# Fitting a nanobody to a hydrophobic patch among charges

How do you cover a greasy patch of protein when charged side chains lie all around it? Burying nonpolar surface is favorable, but stripping water from a charge is costly unless that charge finds a partner. That is our problem on an archaeal L-2-amino-thiazoline-4-carboxylic acid hydrolase, where a tryptophan, a proline and a phenylalanine sit among arginines and acidic residues. All the structures and outcomes here are computed, and none has been measured.

Here is the target: MTKATEEMVYLSEAENEVKVVTQRLALLHLAFGRVLVDEFGWEKGKQLIMDAIKEYARRVAERTEAGHQGLPKYGFWERRENGPPICELGKIVKDYGEMDIGSLYCLIDPAKIMWANPDEKMIHTKALTAGDNCCEFETIPTSQKDRDDLFGESRDWSHVDPRLYKFYKKKERKV

And here is the starting nanobody: QVQLQESGGGLVQAGGSLRLSCAASGNSISTLSMGWYRQAPGKEREFVAAIVVSDKTAYADSVKGRFTISRDNAKNTVYLQMNSLKPEDTAVYYCASIPRKYWGQGTQVTVSS

A model of the two together, with the target as the first chain:
Amino acid sequence: MTKATEEMVYLSEAENEVKVVTQRLALLHLAFGRVLVDEFGWEKGKQLIMDAIKEYARRVAERTEAGHQGLPKYGFWERRENGPPICELGKIVKDYGEMDIGSLYCLIDPAKIMWANPDEKMIHTKALTAGDNCCEFETIPTSQKDRDDLFGESRDWSHVDPRLYKFYKKKERKV
Amino acid sequence: QVQLQESGGGLVQAGGSLRLSCAASGNSISTLSMGWYRQAPGKEREFVAAIVVSDKTAYADSVKGRFTISRDNAKNTVYLQMNSLKPEDTAVYYCASIPRKYWGQGTQVTVSS
């Protein structure tokens, strides 16, 4: 047992560290996504980003299953007074105006729950990266289509999350 | 790099059972999610079953309750136990790693009425 396990920090300092890490995660996602989309175009770039998020979600679920993290569903440090928790990553995506690439990250939510338990998925009922003012979630049973999308041959499984899918349809109409 | 070899297919009467095997060589399957897929003549290949690294499983609705995917990491092999077979299950069955980077060559399953 080291002395580090007994140290105290101010809550505001801990909250700031979480925000910084989350902001860097958002920037990394946007950077990789922008390069892929610019190199290969939207449709191919989207497929590659979704493939990466599918793999990322698998790794997150496996680490959680192995007992490495028992973190709450919402981050302790991502709070909003009188409302559901909001995502610092979503705020950064909105600030950069790259919601099309940024929202693909949010597919981690249905995917990580399905990789942990294929009978369930966590979906957005509101999503910052889809233009809402907060993020809200619901856990529902998976359908045959959901399992086909994640585990089958589909490379475009963005419709596994209905709220995000509606956003992608609007984006494609404007292009 | 993983190479996959399916076996155990054949002809069986409706209501019967078969067990398919998928032997892997190269990398260990213990770090991979694995799946079974099938393709009937004139149809697109469809998802049948998956087993994730934690050994939890997923199934297509058409086979749920009749088919069981499992694996033996020591033998580096994935299995598909198929019970209560129907003529509609007739297809070439493929195993694959998920995401689908490595595919086997397939094994024919024919279910007669």

Numbering runs sequentially along each chain, without an antibody scheme. In the starting model, the binder's CDR1 and CDR2 loops meet target Trp115, while CDR2 and the framework gather around target Phe151. CDR3 reaches target Gly152 and Glu153.

## CDR2 and the surface around target Trp115

We begin with V53F and S54N in CDR2. Binder Val53 rests against target Glu62, and Ser54 only grazes target Glu65. Against the starting design, the pair is predicted to make a better binder.

Phe53 spreads across target Ala61, Glu62, Glu65, Trp115 and Ala116, while Asn54 hydrogen bonds to target Glu65 and the Ala116 backbone. A ring can lie along a glutamate's methylene groups and leave its charge in water, so added burial may help, as may the hydrogen bonds. We carry both substitutions forward.

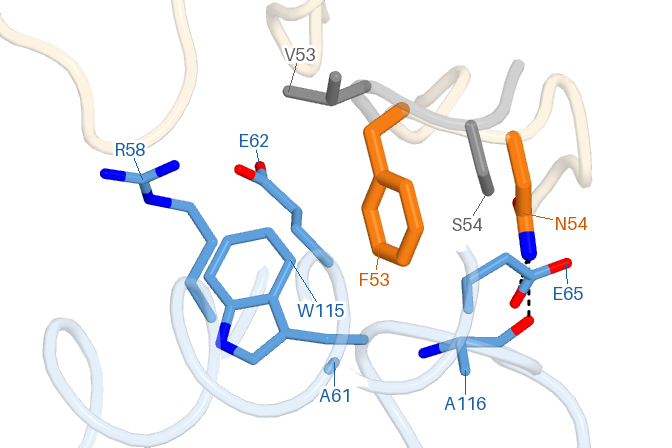
V53F and S54N near target Glu62, Glu65 and Ala116, with old side chains gray, new ones orange and target residues blue. Only one of the repeated predictions is pictured each time, with dashes for its possible hydrogen bonds; some don't hold up in repeat predictions, and the text doesn't count them.

Next come V52W and P99D. Binder Val52 touches target Trp115, Pro118 and Phe151, our hydrophobic patch, and Pro99 in CDR3 just brushes target Glu55 and Arg58. In silico, this mutant should sharply lower affinity.

No reliable bound arrangement emerges, so we have no new contacts to read. The indole may be too large, or replacing proline with an acid may disturb CDR3.

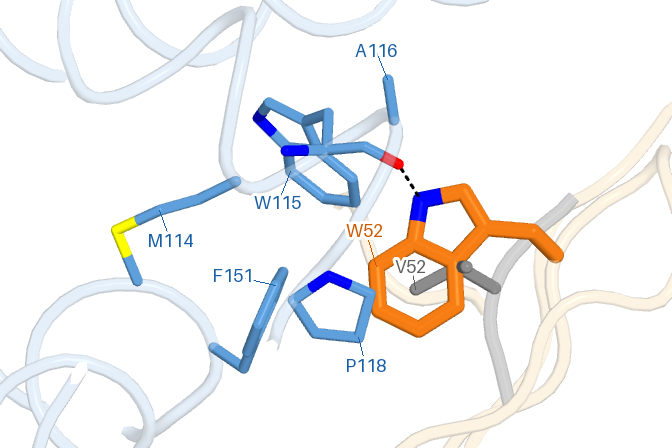
V52W beside target Trp115, Pro118 and Phe151.

Now take S33G with F53W. Binder Ser33, in CDR1, touches target Trp115, and Phe53 covers the helical surface beside it. Per the model, these substitutions probably leave recognition about the same.

Trp53 keeps the phenylalanine's partners and adds a hydrogen bond to target Glu65. But Gly33 makes no lasting contact, and binder Val52 loses target Pro118. Gains and losses may cancel, and we keep Ser33 and Phe53.

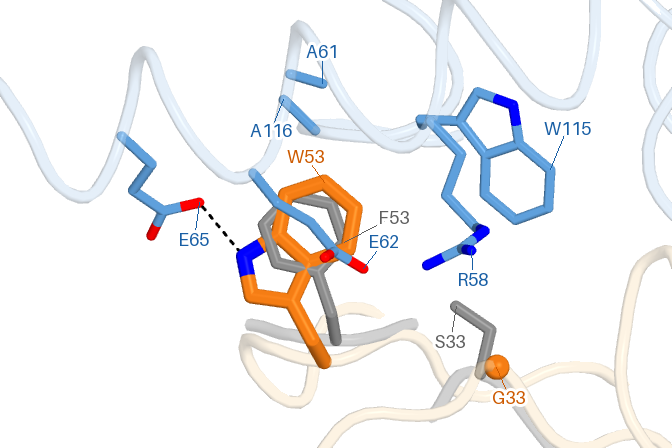
F53W and S33G with target Arg58, Glu65 and Trp115.

What about S33D and V52I? Both old side chains touch target Trp115, and the valine also reaches Pro118 and Phe151. Set against the best design so far, this mutant is predicted to bind tighter.

Asp33 stays against target Trp115 and forms a salt bridge with target Arg58. Ile52 meets the same patch as valine with an extra carbon. Charge pairing and snugger filling are both plausible reasons, and we can't separate them. Both substitutions stay.

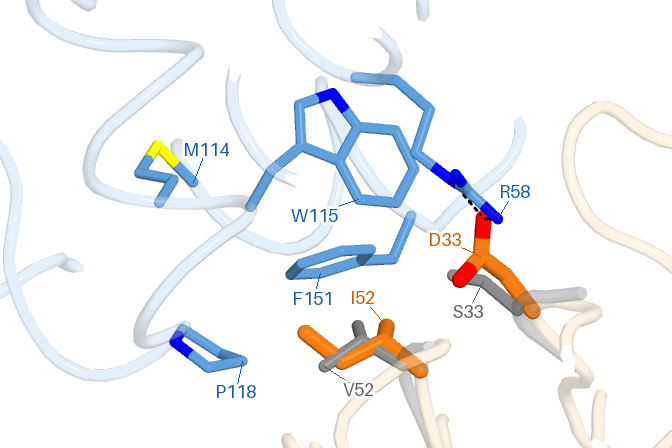
V52I and S33D among target Arg58, Trp115, Pro118 and Phe151.

On that background, F53V and N54S restore two starting residues. Binder Phe53 currently lies against target Arg58, Ala61, Glu62 and Trp115, and Asn54 bonds to the target's Ala116 backbone. The reversal is predicted to leave a poorer binder.

Val53 has no steady partner, Ser54 touches target Glu65 without the backbone bond, and binder Ile52 and Ile98 both lose target Phe151. This suggests that Phe53 and Asn54 together help seat their neighbors, and they remain.

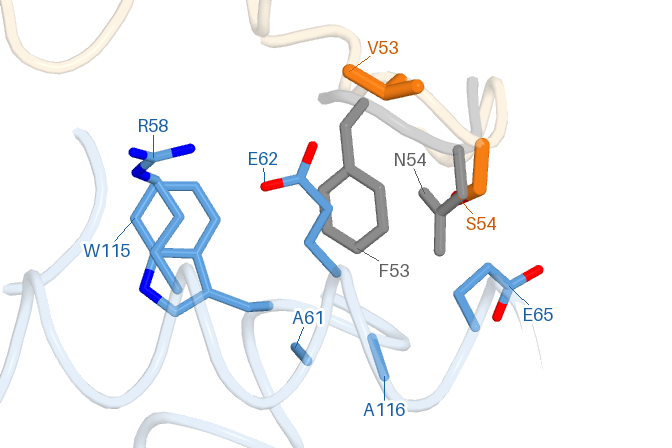
F53V and N54S facing target Glu62, Glu65, Trp115 and Ala116.

## Target Phe151 and the binder loops around it

Consider A50G and I52R, both in CDR2. Binder Ala50 touches target Phe151, and Ile52 spans the patch. In silico, the pair should greatly reduce affinity.

The model can't place this mutant with confidence. A likely difficulty is burying arginine's charge against nonpolar side chains, although glycine also removes a methyl group and loosens the backbone.

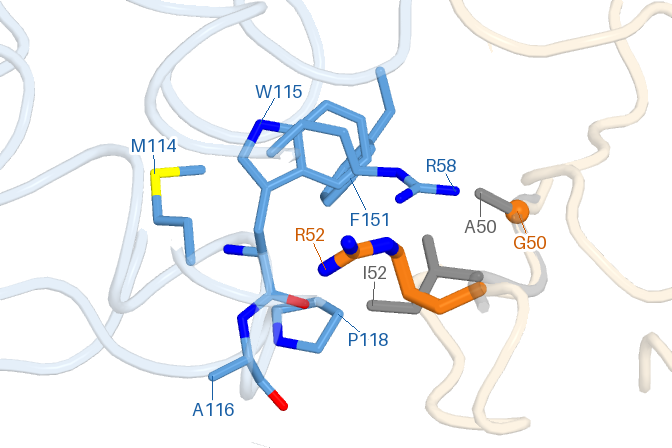
I52R and A50G, laid onto the earlier design's pose, near target Trp115, Pro118 and Phe151.

The next mutant carries L32F and A58D. Binder Leu32, in CDR1, has no consistent target contact, while Ala58, in CDR2, nestles against target Pro118 and Phe151. Per the model, recognition is probably severely impaired.

Phe32 finds no steady partner either. Asp58 gains a salt bridge with target Arg147, but it also approaches the like charge of target Asp119 and still lies against the patch. Binder Asp33, Ile52 and Asn54 all lose interactions. The salt bridge apparently can't repay the repulsion and lost hydration, though L32F may contribute too.

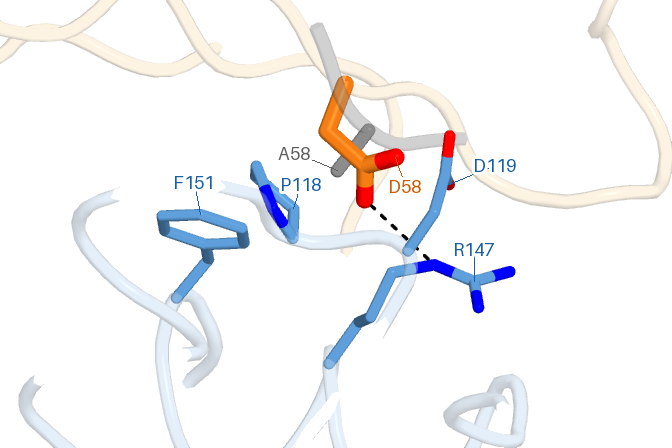
A58D among target Pro118, Asp119, Arg147 and Phe151.

Now we try F53M and I98L. Binder Phe53 covers the target from Arg58 across to Trp115, and Ile98, in CDR3, touches target Phe151. Compared with the best design so far, the mutant is expected to bind more weakly.

Leu98 still reaches target Phe151, but Met53 retains only target Glu62, and binder Asn54 loses its hydrogen bond. A flexible chain seems a poor replacement for a flat ring, although leucine's different branching could also matter.

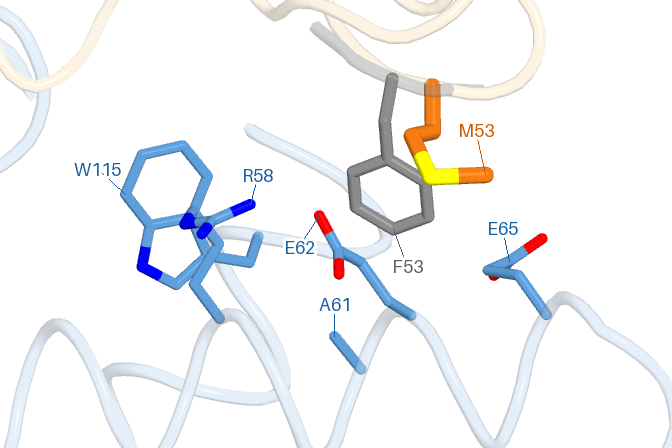
F53M with target Arg58, Ala61, Glu62 and Trp115.

## The charged rim

Moving outward, we have N54D and R100T. Binder Asn54 bonds to the backbone of target Ala116, and Arg100, in CDR3, leans on target Glu153. The pair is predicted to leave binding essentially unchanged.

Asp54 only skims target Glu65, but binder Lys56 now bonds to the Ala116 backbone, perhaps compensating. Thr100 still touches target Glu153, which hints that a positive charge is dispensable here. Neither substitution is adopted.

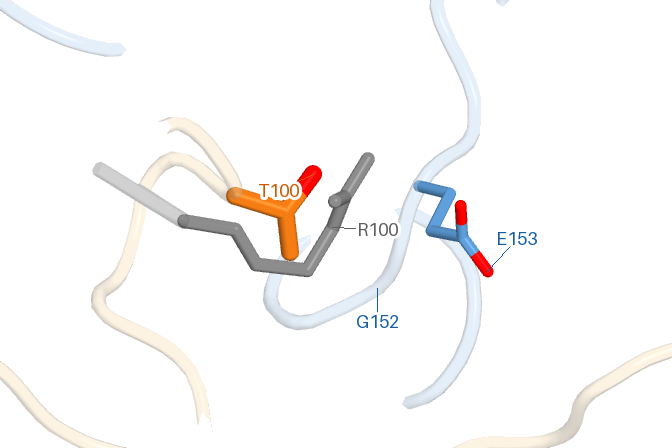
R100T next to target Gly152 and Glu153.

Then come D33L and I98V. Binder Asp33 pairs with target Arg58 and touches Trp115, while Ile98 contacts target Phe151. In silico, these substitutions should lower affinity.

Leu33 keeps the same neighbors but cannot form the salt bridge. Val98 shifts to target Trp115, and binder Ala50 also loses target Phe151. The missing charge pair, the thinner cover over Phe151, or both could explain it.

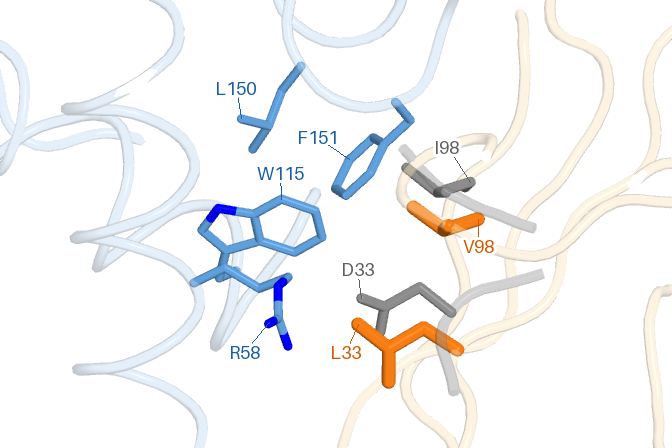
D33L and I98V with target Arg58, Trp115 and Phe151.

Take Y59W with R100L. Binder Tyr59, in CDR2, hydrogen bonds through its backbone to target Arg147, and Arg100 rests on target Glu153. Per the model, this mutant probably enhances recognition.

Trp59 keeps the backbone bond, and Leu100 lies against both Gly152 and Glu153 of the target. Arginine had no salt bridge there, so leucine may cover this loop at a lower cost in dehydration. The contacts reveal no particular role for the new indole. Both substitutions join the best design so far.

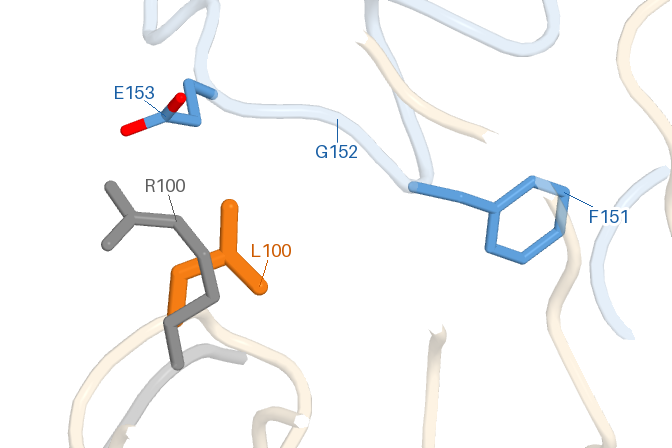
R100L alongside target Phe151, Gly152 and Glu153.

## Target Pro118 and the neighboring helices

Back in CDR2, we have I52V and A58L. Both old side chains touch target Pro118 and Phe151, and the isoleucine also meets Trp115. Next to the best design so far, this mutant is computed to bind far more weakly.

Leu58 keeps alanine's partners, but Val52 reaches only target Trp115, and binder Asp33 and Asn54 lose interactions. Valine spanned the whole patch in an earlier design, so the bulkier leucine may be wedging the surfaces apart.

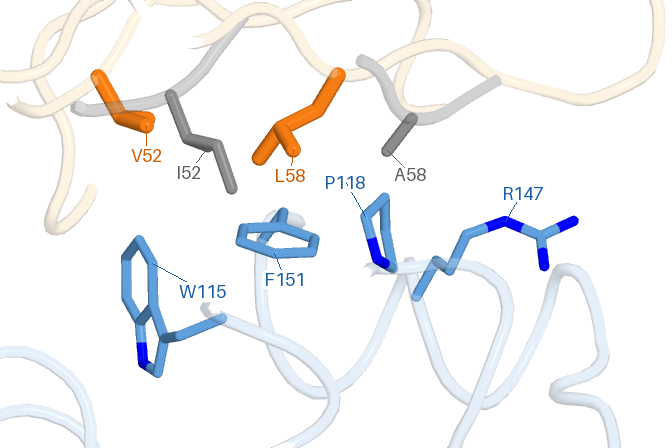
A58L and I52V around target Trp115, Pro118 and Phe151.

Now consider T31D and F53W. Binder Thr31, in CDR1, hardly reaches target Arg58, and Phe53 lies over target Ala61, Glu62, Glu65 and Trp115. The prediction is a binder about as good as before.

Asp31 stays at the margin, with no salt bridge. Trp53 covers similar ground, touches target Arg58 and bonds to the target's Trp115 backbone. Again tryptophan seems to fit without evident advantage, and we adopt neither change.

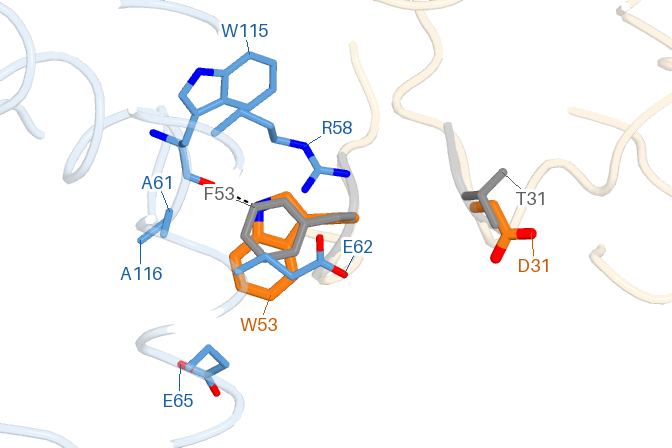
F53W and T31D near target Arg58, Glu62 and Trp115.

Our next pair is N54I and A58E. Binder Asn54 supplies the bond to target Ala116, and Ala58 sits against target Pro118 and Phe151. In silico, affinity should fall steeply.

There is no trustworthy complex to inspect. Isoleucine's side chain cannot hydrogen bond, and glutamate brings both bulk and charge to binder position 58. Crowding there would fit the aspartate and leucine mutants as well.

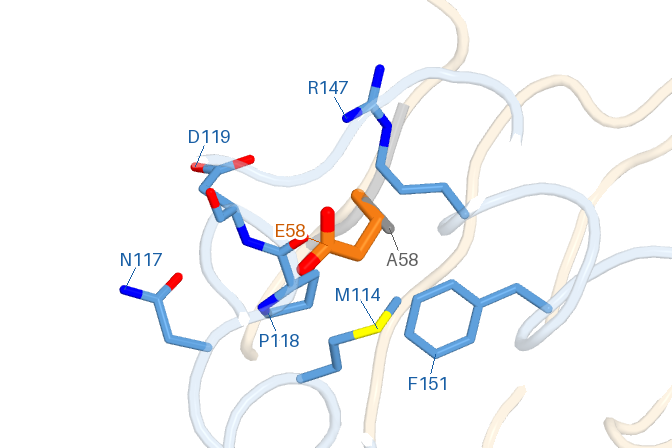
A58E, overlaid on the earlier design's pose, with target Pro118, Asp119, Arg147 and Phe151.

What happens with I52F and L100V? Binder Ile52 contacts the patch, and Leu100 covers target Gly152 and Glu153. Per the model, recognition probably suffers badly.

Phe52 touches the same residues as isoleucine, while Val100 loses steady contact with the target. That loss may matter, and the ring may fit awkwardly, but the contacts alone don't explain so large a drop.

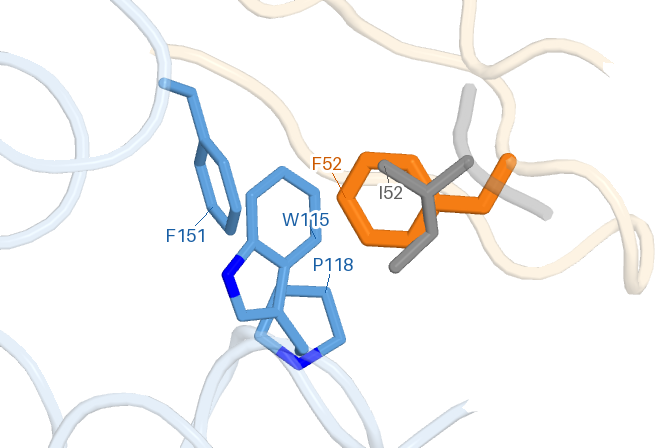
I52F against target Trp115, Pro118 and Phe151.

Here I52F comes with K56W. Binder Lys56, also in CDR2, shares target Pro118 with Ile52. Relative to the best design so far, the mutant is predicted to bind much more weakly.

This time the model settles on no convincing placement. Two added rings may overcrowd target Pro118. The substitution shared with the previous mutant puts suspicion on Phe52, though it is never tested alone.

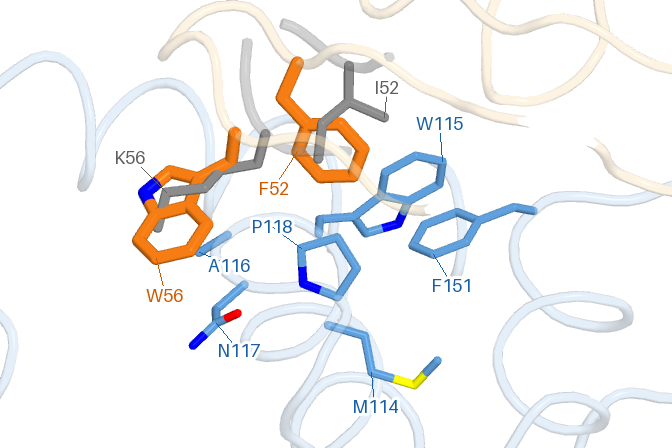
I52F and K56W near target Trp115, Asn117, Pro118 and Phe151.

Now take F53Y and W59E. Binder Phe53 lies across the target's helices, and Trp59 makes its backbone bond to target Arg147. Together, the substitutions are predicted to give a poorer binder.

Tyr53 keeps the ring's contacts, adds target Arg58 and hydrogen bonds to target Glu65, and Glu59 preserves the backbone bond. So the contacts offer no explanation. An unfavorable charge or the cost of dehydrating a hydroxyl is possible.

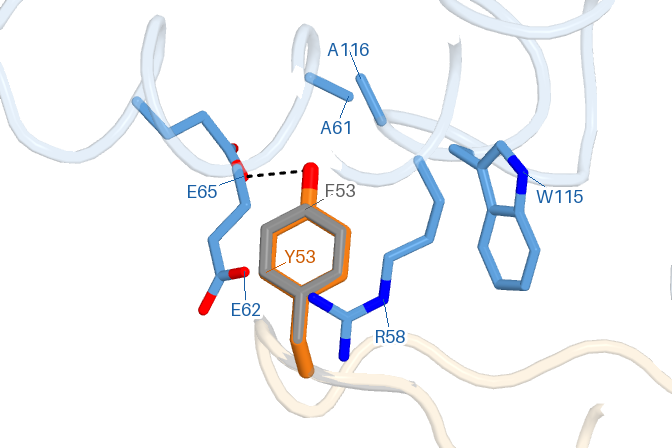
F53Y with target Arg58, Glu62, Glu65 and Trp115.

## The whole interface

The best design overall carries S33D, V52I, V53F, S54N, Y59W and R100L. It is predicted to bind far better than the start, with moderate confidence in the modelled interface.

Its sequence is: QVQLQESGGGLVQAGGSLRLSCAASGNSISTLDMGWYRQAPGKEREFVAAIIFNDKTAWADSVKGRFTISRDNAKNTVYLQMNSLKPEDTAVYYCASIPLKYWGQGTQVTVSS

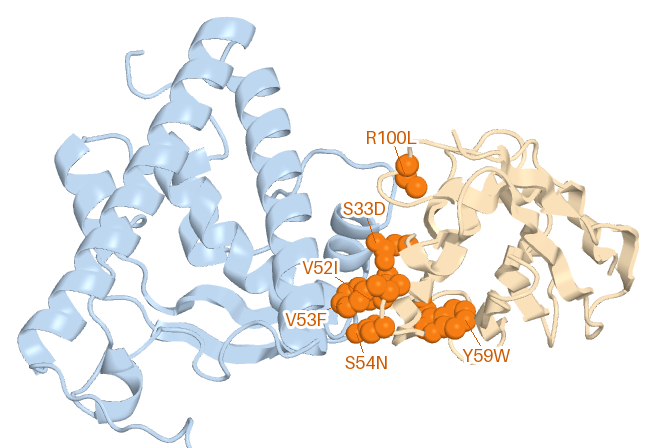
The final complex, with the target pale blue, the binder pale orange and side chains that differ from the start as orange spheres.

So what does this target want? The substitutions came in pairs, so preferences at single positions are inferences. At the center, the predictions favor closely fitted nonpolar side chains: isoleucine at binder position 52 against target Trp115, Pro118 and Phe151, and a small alanine at binder position 58. Binder Phe47 and Ile98 complete the cover over Phe151.

Beside that patch, they favor an aromatic ring at binder position 53, where phenylalanine suffices, and a hydrogen bond to the target's Ala116 backbone, supplied by Asn54. At the rim, they favor binder Asp33 opposite target Arg58, and Trp59 together with Leu100. The framework adds salt bridges from binder Arg45 to target Glu153 and from binder Asp61 to target Arg147.

The predictions argue most strongly against aromatic or charged bulk at binder position 52 and against larger or acidic residues at binder position 58. They favor a snug, uncharged center, with charges kept to the rim where each has a partner.